Student: Which surface of the target, a HutD family protein from Actinomycetes, does this minibinder cover?

The target sequence: MLIPSEITPVPWRNGAGTTRELAADTDPAGETRWRISVADLLEDAPFSAFPGIDRLFTALGPLRLTINGTVKDLDRGDQIRFAGEDTVSVTLDQPTRALNVMTRRGLYRAEVVLRSPAADSAENAVASIDLDGQIADVFLTALA

The starting binder: SEREKIKKEKIKLFEIIKKKYRFDFKKDEWVPKKGSDENDKKYFKALERYEELHEKYFKFRDI

The two are predicted to dock like this:
Amino acid sequence: MLIPSEITPVPWRNGAGTTRELAADTDPAGETRWRISVADLLEDAPFSAFPGIDRLFTALGPLRLTINGTVKDLDRGDQIRFAGEDTVSVTLDQPTRALNVMTRRGLYRAEVVLRSPAADSAENAVASIDLDGQIADVFLTALA
Amino acid sequence: SEREKIKKEKIKLFEIIKKKYRFDFKKDEWVPKKGSDENDKKYFKALERYEELHEKYFKFRDI
């Protein structure tokens, strides 16, 4: 069980939010195979680009994403997939959080399942994250 | 660990630079706040180190 409150948040370069890296896997050259993080979203901000990375974004409260000019309104539990190369920004009415799962393109497909703490989880989750009264199970399916 | 030391340093620098700088999203850079002395070398050195740490260790760890 990963507990975000036990991980020190690190401010983004621009100061509009923080990231807690919960778990990651990197190759011997230091390149990411996958990464799981929780972001505190404090102000409207652009996202960083991550070439060669696929992203699974799970909103943990109300927010708006603009992805390559297309607006998507999300609520807690809503999920969206996009490429690390996409032009993305967030617009907020109030501070919120998001769960991010990043995978190297072609290696994995990520899935996130939100459940109550009382529900049984699948045995093959790569991580389970305590989200203050909800559990997020993260699954990685190899693609090759 | 070296990684934890670098994280703590970035956080400390962030709290320092916030006193004299604000982030300008149009310029994609930290700029002096209105009325701040932009020639204060203590704060400028803190900003330079903050940006260096980002480039070296945090470039792919933001949002």

Tutor: It covers the target's loop from Thr8 to Ala16, a second loop around Phe47, and neighboring strands bearing Glu21, Arg35 and Arg55. Nothing here has been made or measured; structures and binding outcomes alike are computed.

Student: The first step gives the binder arginine in place of Lys10 and arginine in place of Lys59. Is the prediction better, worse or a tie?

Tutor: Worse. In the first helix, Arg10 keeps lysine's contacts with target Val10 and Pro11. In the second, Arg59 loses a glancing touch on target Phe50. Such small changes hardly explain the result.

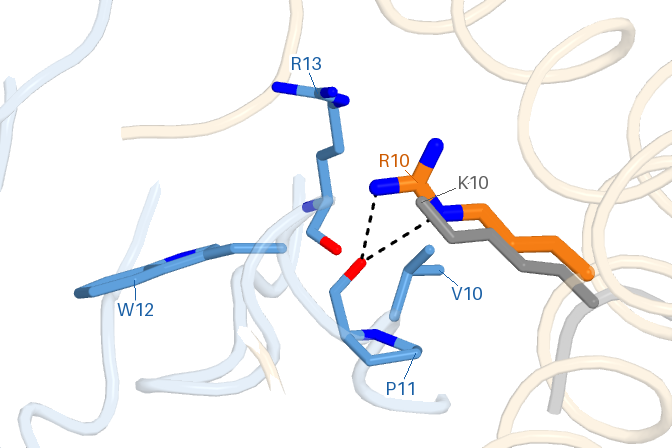
Arginine in place of Lys10 near Val10 and Pro11, with the old side chain gray, the new one orange and target residues blue. Throughout, dashed lines are the polar contacts of just the one model drawn; only those that persist from model to model count as bonds in the text.

Student: Is predicted binding gained or reduced with glutamine in place of Glu51?

Tutor: Greatly reduced. Glu51, in the second helix, lies against target Arg13 and forms a salt bridge with it. Neutral glutamine makes no lasting contact, and binder Asp28 and Tyr50 lose hydrogen bonds to that arginine. The charge pair may hold this region together.

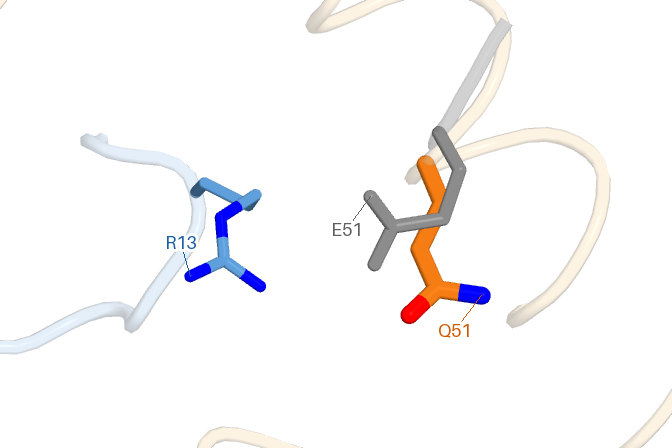
Glutamine in place of Glu51, with target Arg13.

Student: What would you expect from glutamine in place of Tyr50 with glycine in place of Ile63?

Tutor: Weaker binding, probably. Tyr50 rests on target Arg13 and hydrogen-bonds to the backbone there and at Trp12; glutamine does neither. At the binder's tip, glycine keeps a backbone bond to target Arg55 but gives up isoleucine's packing against Trp12, Leu41 and Phe47. Either loss could matter.

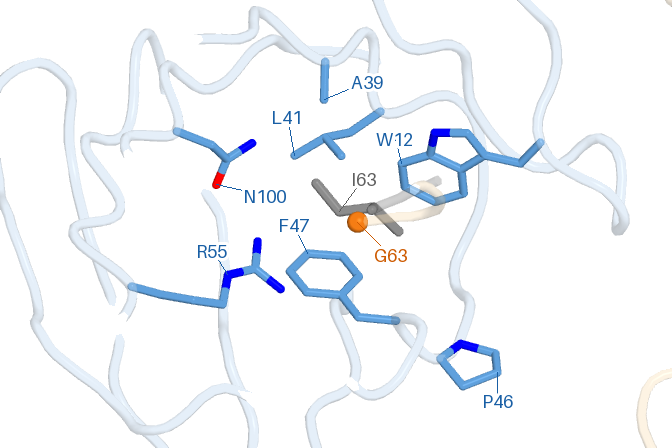
Glycine in place of Ile63, near target Trp12, Leu41, Phe47 and Arg55.

Student: Summarize the effect of alanine in place of Asp28 with leucine in place of Phe60.

Tutor: Reduced binding is predicted. Alanine, on the binder's second strand, keeps the backbone bond to target Arg13 but cannot form aspartate's salt bridge. Leucine, late in the second helix, retains phenylalanine's contacts with target Arg35 and Phe50. The missing charge is a plausible, unproven cause.

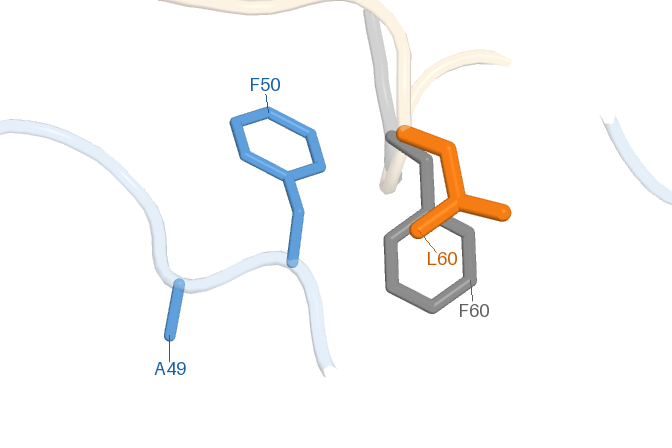
Leucine in place of Phe60, beside target Ala49 and Phe50.

Student: Is valine in place of Lys7, with leucine in place of Phe60, good or bad news?

Tutor: Neither, by prediction, so the starting design stays. Valine, in the first helix, touches target Val10 as lysine does. Leucine still meets target Phe50, though the backbone bond to Arg35 goes. Both seem tolerable here, unless their effects cancel.

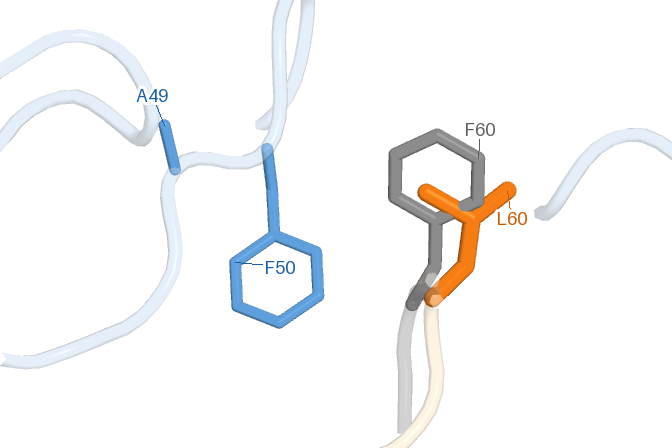
Leucine in place of Phe60, with target Ala49 and Phe50.

Student: Would arginine in place of Lys10 with asparagine in place of Asp62 improve on the best design so far?

Tutor: No, it is a large predicted setback. Asp62, in the binder's tail, lies against target Trp12 and hydrogen-bonds to the Arg13 backbone; asparagine merely grazes Glu31. Arg10 only brushes the target loop that lysine holds. Both attachments loosen, so the blame cannot be divided.

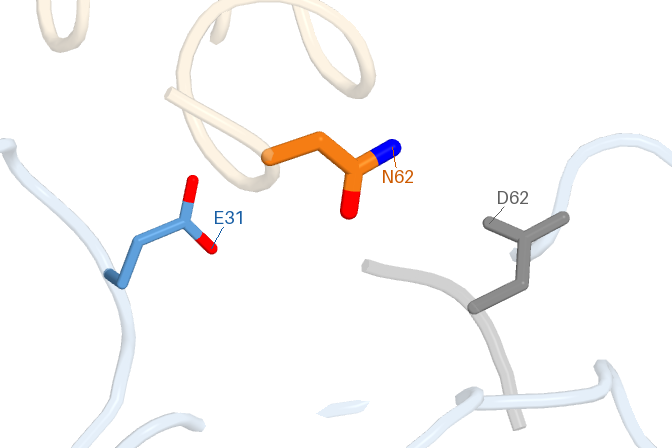
Asparagine in place of Asp62 near target Glu31, with the old binder overlaid on the new pose.

Student: Better, worse or a tie for alanine in place of Ile63?

Tutor: Worse, in the prediction. Alanine loses the packing against target Trp12, Leu41 and Phe47, and even the backbone bond to Arg55. A methyl group is probably too small to anchor the tail in that hydrophobic pocket.

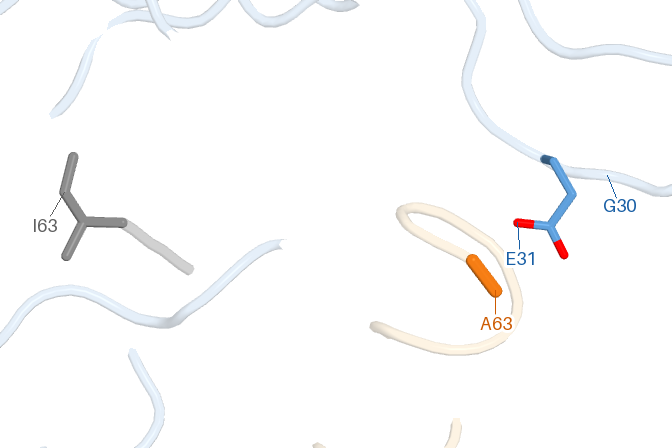
Alanine in place of Ile63 near target Gly30 and Glu31, with the old binder overlaid on the new pose.

Student: Is binding gained or reduced with isoleucine in place of Asp28?

Tutor: Sharply reduced, as modelled. The backbone bond to target Arg13 survives, but the salt bridge goes, and binder Phe23 and Phe25 lose contacts with the same loop. Together with the alanine variant, this suggests the position needs its negative charge.

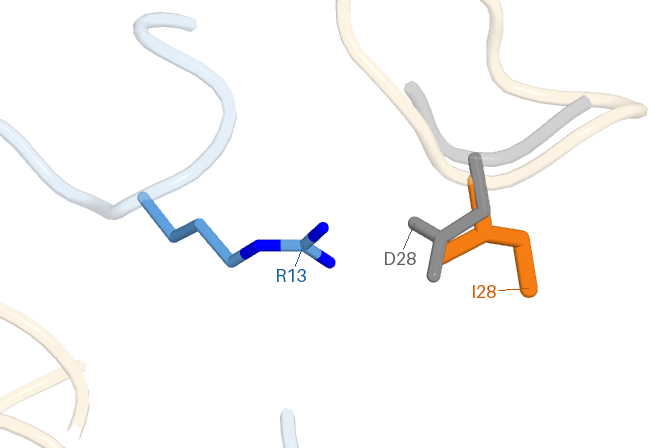
Isoleucine in place of Asp28, with target Arg13.

Student: What should I expect from glutamine in place of Lys7?

Tutor: Stronger predicted binding, and this becomes the best design so far. Glutamine touches target Val10 just as lysine does. Farther away, binder Phe60 gains target Pro51, and Ile63 trades target Leu41 for Ala39. That trade also appears in variants that do not improve, so the contacts offer no clear explanation.

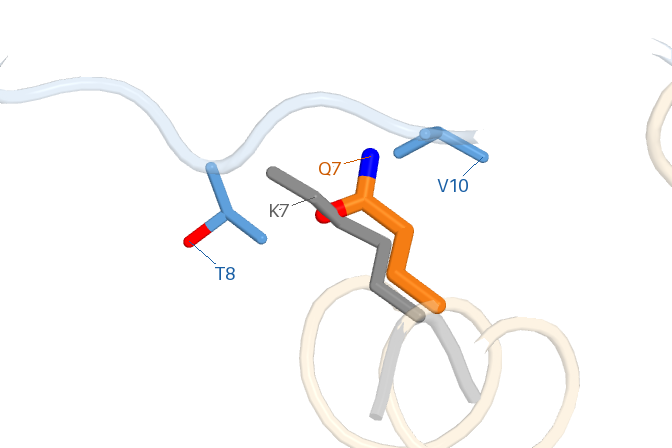
Glutamine in place of Lys7, near target Thr8 and Val10.

Student: Building on that, summarize leucine in place of Phe14 with leucine in place of Phe23.

Tutor: Greatly reduced predicted binding, with no reliable placement on the target. Phe14, in the first helix, covers target Pro11 and Gly15; Phe23, on the first strand, covers Arg13 and Asn14. Leucine may be too small to replace one or both flat rings.

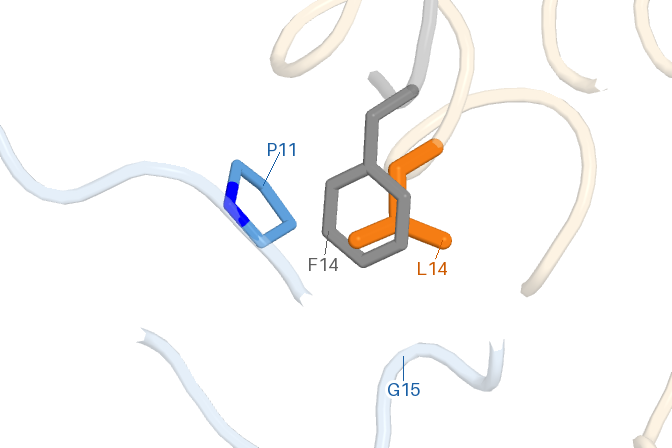
Leucine in place of Phe14, with target Pro11 and Gly15.

Student: Is histidine in place of Phe25, with aspartate in place of Glu29, good or bad news?

Tutor: Bad news, the prediction says. From a binder loop, Phe25 spans target Asn14, Ala16, Ala45 and Pro46; the smaller, more polar histidine keeps only Asn14. Asp29 forms a salt bridge with target Arg13, which glutamate scarcely reaches, but that apparently cannot offset the lost packing.

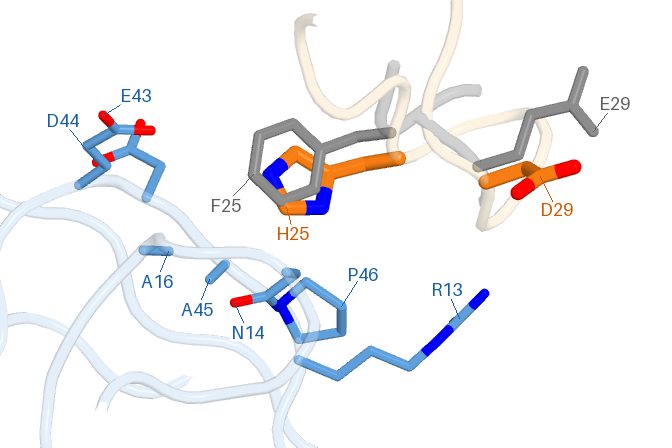
Histidine in place of Phe25 and aspartate in place of Glu29, near target Arg13, Asn14, Ala16 and Pro46.

Student: Would leucine in place of Glu51 with glutamate in place of Arg61 be an improvement?

Tutor: No, a major setback is predicted. Leucine touches target Arg13 without pairing with its charge. At the second helix's end, Arg61 pairs with target Glu21 but sits near positive Arg35. Glutamate reverses this, pairing with Arg35 while facing negative Glu21, so either charge meets a like one.

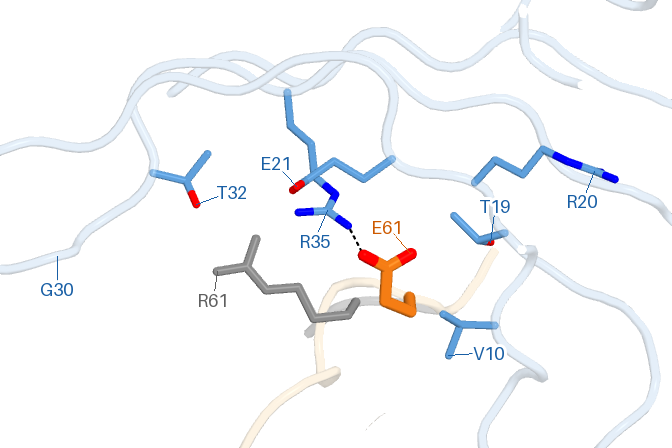
Glutamate in place of Arg61, among target Val10, Thr19, Glu21 and Arg35.

Student: Better, worse or a tie for tryptophan in place of Phe25 with leucine in place of Phe60?

Tutor: Far worse, as computed, and the binder finds no dependable position. Phe25's fit between the two target loops and Phe60's contacts with target Phe50 and Pro51 have no trustworthy replacements. Leucine appears in the earlier tie, so tryptophan's bulk is the likelier culprit, though that is an inference.

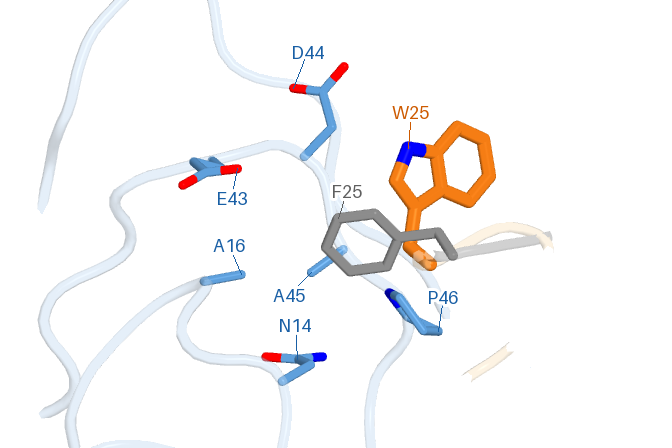
Tryptophan in place of Phe25 near target Asn14, Ala16 and Pro46, with the variant overlaid on the earlier pose.

Student: Is binding gained or reduced with glutamate in place of Lys10 and methionine in place of Asp62?

Tutor: Heavily reduced, in the model. Glutamate touches target Pro11 but loses Val10 and lysine's hydrogen bond. Methionine stays against target Trp12 without aspartate's bond to the Arg13 backbone. Greasy contact may be a poor substitute for those polar links.

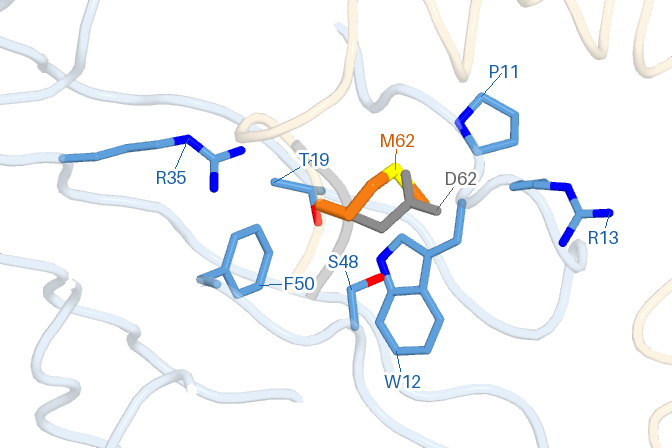
Methionine in place of Asp62, near target Trp12, Arg13 and Arg35.

Student: What would you expect from lysine in place of Phe60?

Tutor: Weaker binding, likely. Lysine leaves target Phe50 and Pro51 for a salt bridge with Glu31, while binder Ile63 loses its links to target Ala39 and Arg55. A hydrophobic side chain here seems to seat the tail better.

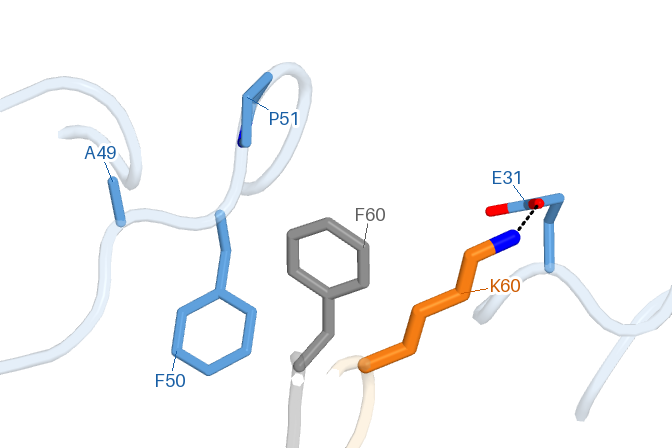
Lysine in place of Phe60, with target Glu31, Phe50 and Pro51.

Student: Summarize leucine in place of Glu51 with glutamate in place of Asp62.

Tutor: Much reduced binding is predicted. Leucine again forfeits the salt bridge with target Arg13. Glu62 keeps the charge and touches target Trp12, yet misses the Arg13 backbone, perhaps because it is longer. Neither substitution is isolated here.

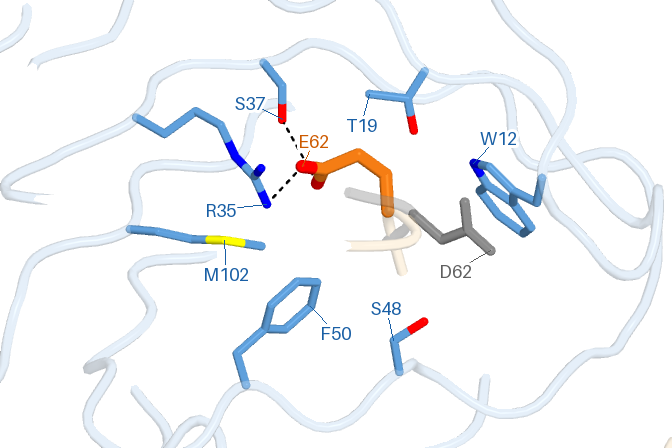
Glutamate in place of Asp62, near target Trp12, Thr19 and Arg35.

Student: Is arginine in place of Lys10, on its own, good or bad news?

Tutor: Very bad news for predicted binding. The hydrogen bond to the target's Pro11 backbone remains, but the packing on Val10 goes. That contact survives in the first step, which also fares worse, so its loss cannot be the whole explanation.

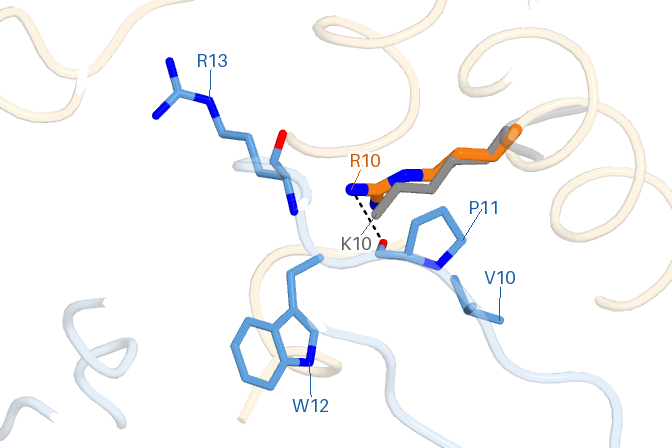
Arginine in place of Lys10, along target Val10, Pro11, Trp12 and Arg13.

Student: Would tyrosine in place of Lys10 with leucine in place of Arg61 improve on the best design so far?

Tutor: Yes, a predicted improvement, and both are carried forward. Tyrosine keeps lysine's contacts and adds packing on target Pro11. Leucine gives up the Glu21 salt bridge but nestles against target Val10, Thr19 and Glu21, with a backbone bond to Thr19. Binder Phe60 shifts onto target Glu21 and Arg35. Added packing and relief of repulsion from Arg35 may both help, but neither substitution can be credited alone.

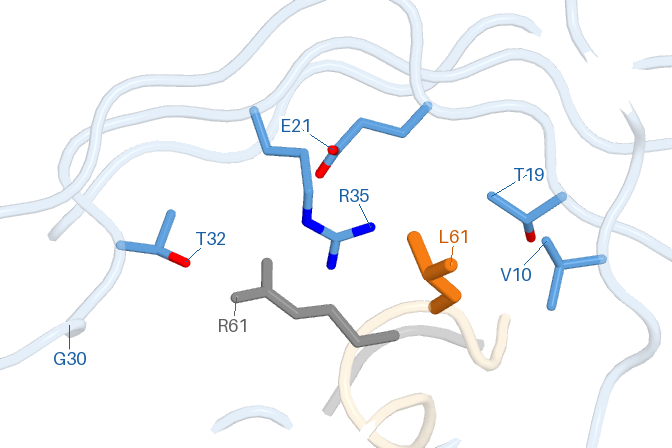
Leucine in place of Arg61, among target Val10, Thr19, Glu21 and Arg35.

Student: Better, worse or a tie for tryptophan in place of Glu51?

Tutor: Worse, by prediction. The ring lies against target Arg13, but the salt bridge disappears, as does binder Tyr50's bond to that residue's backbone. Every replacement of Glu51 shares those losses, suggesting that packing cannot stand in for its charge.

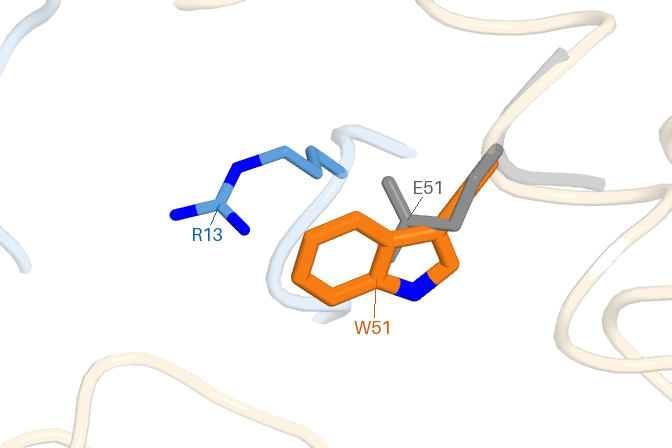
Tryptophan in place of Glu51, with target Arg13.

Student: Which design is best overall?

Tutor: The one carrying Gln7, Tyr10 and Leu61, whose interface is confidently modelled and whose predicted binding is far better than the starting design's.

Its sequence: SEREKIQKEYIKLFEIIKKKYRFDFKKDEWVPKKGSDENDKKYFKALERYEELHEKYFKFLDI

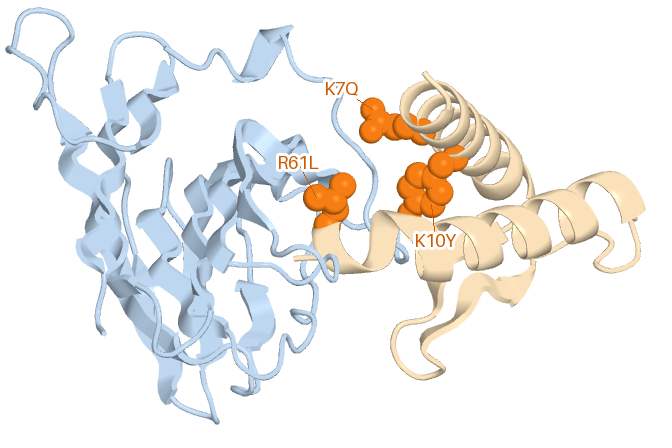
The final complex, with the target pale blue, the binder pale orange and the changed side chains as orange spheres.

Student: What does this target want from a binder?

Tutor: The predictions favor surrounding target Arg13 with negative charge from binder Asp28 and Glu51, while Tyr50, Trp30 and Asp62 hydrogen-bond to its backbone. They favor keeping phenylalanine at binder positions 14, 23 and 25 along that loop, a hydrophobic residue at 60, and isoleucine at 63 against target Trp12, Leu41 and Phe47. Around target Val10, they prefer glutamine at 7 and the pairing of tyrosine at 10 with leucine at 61. They argue against removing the acids at 28 and 51, shrinking Ile63, or placing arginine at 10 or lysine at 60. Replacing Asp62 or the loop-covering rings also looks risky, although that evidence comes only from paired substitutions.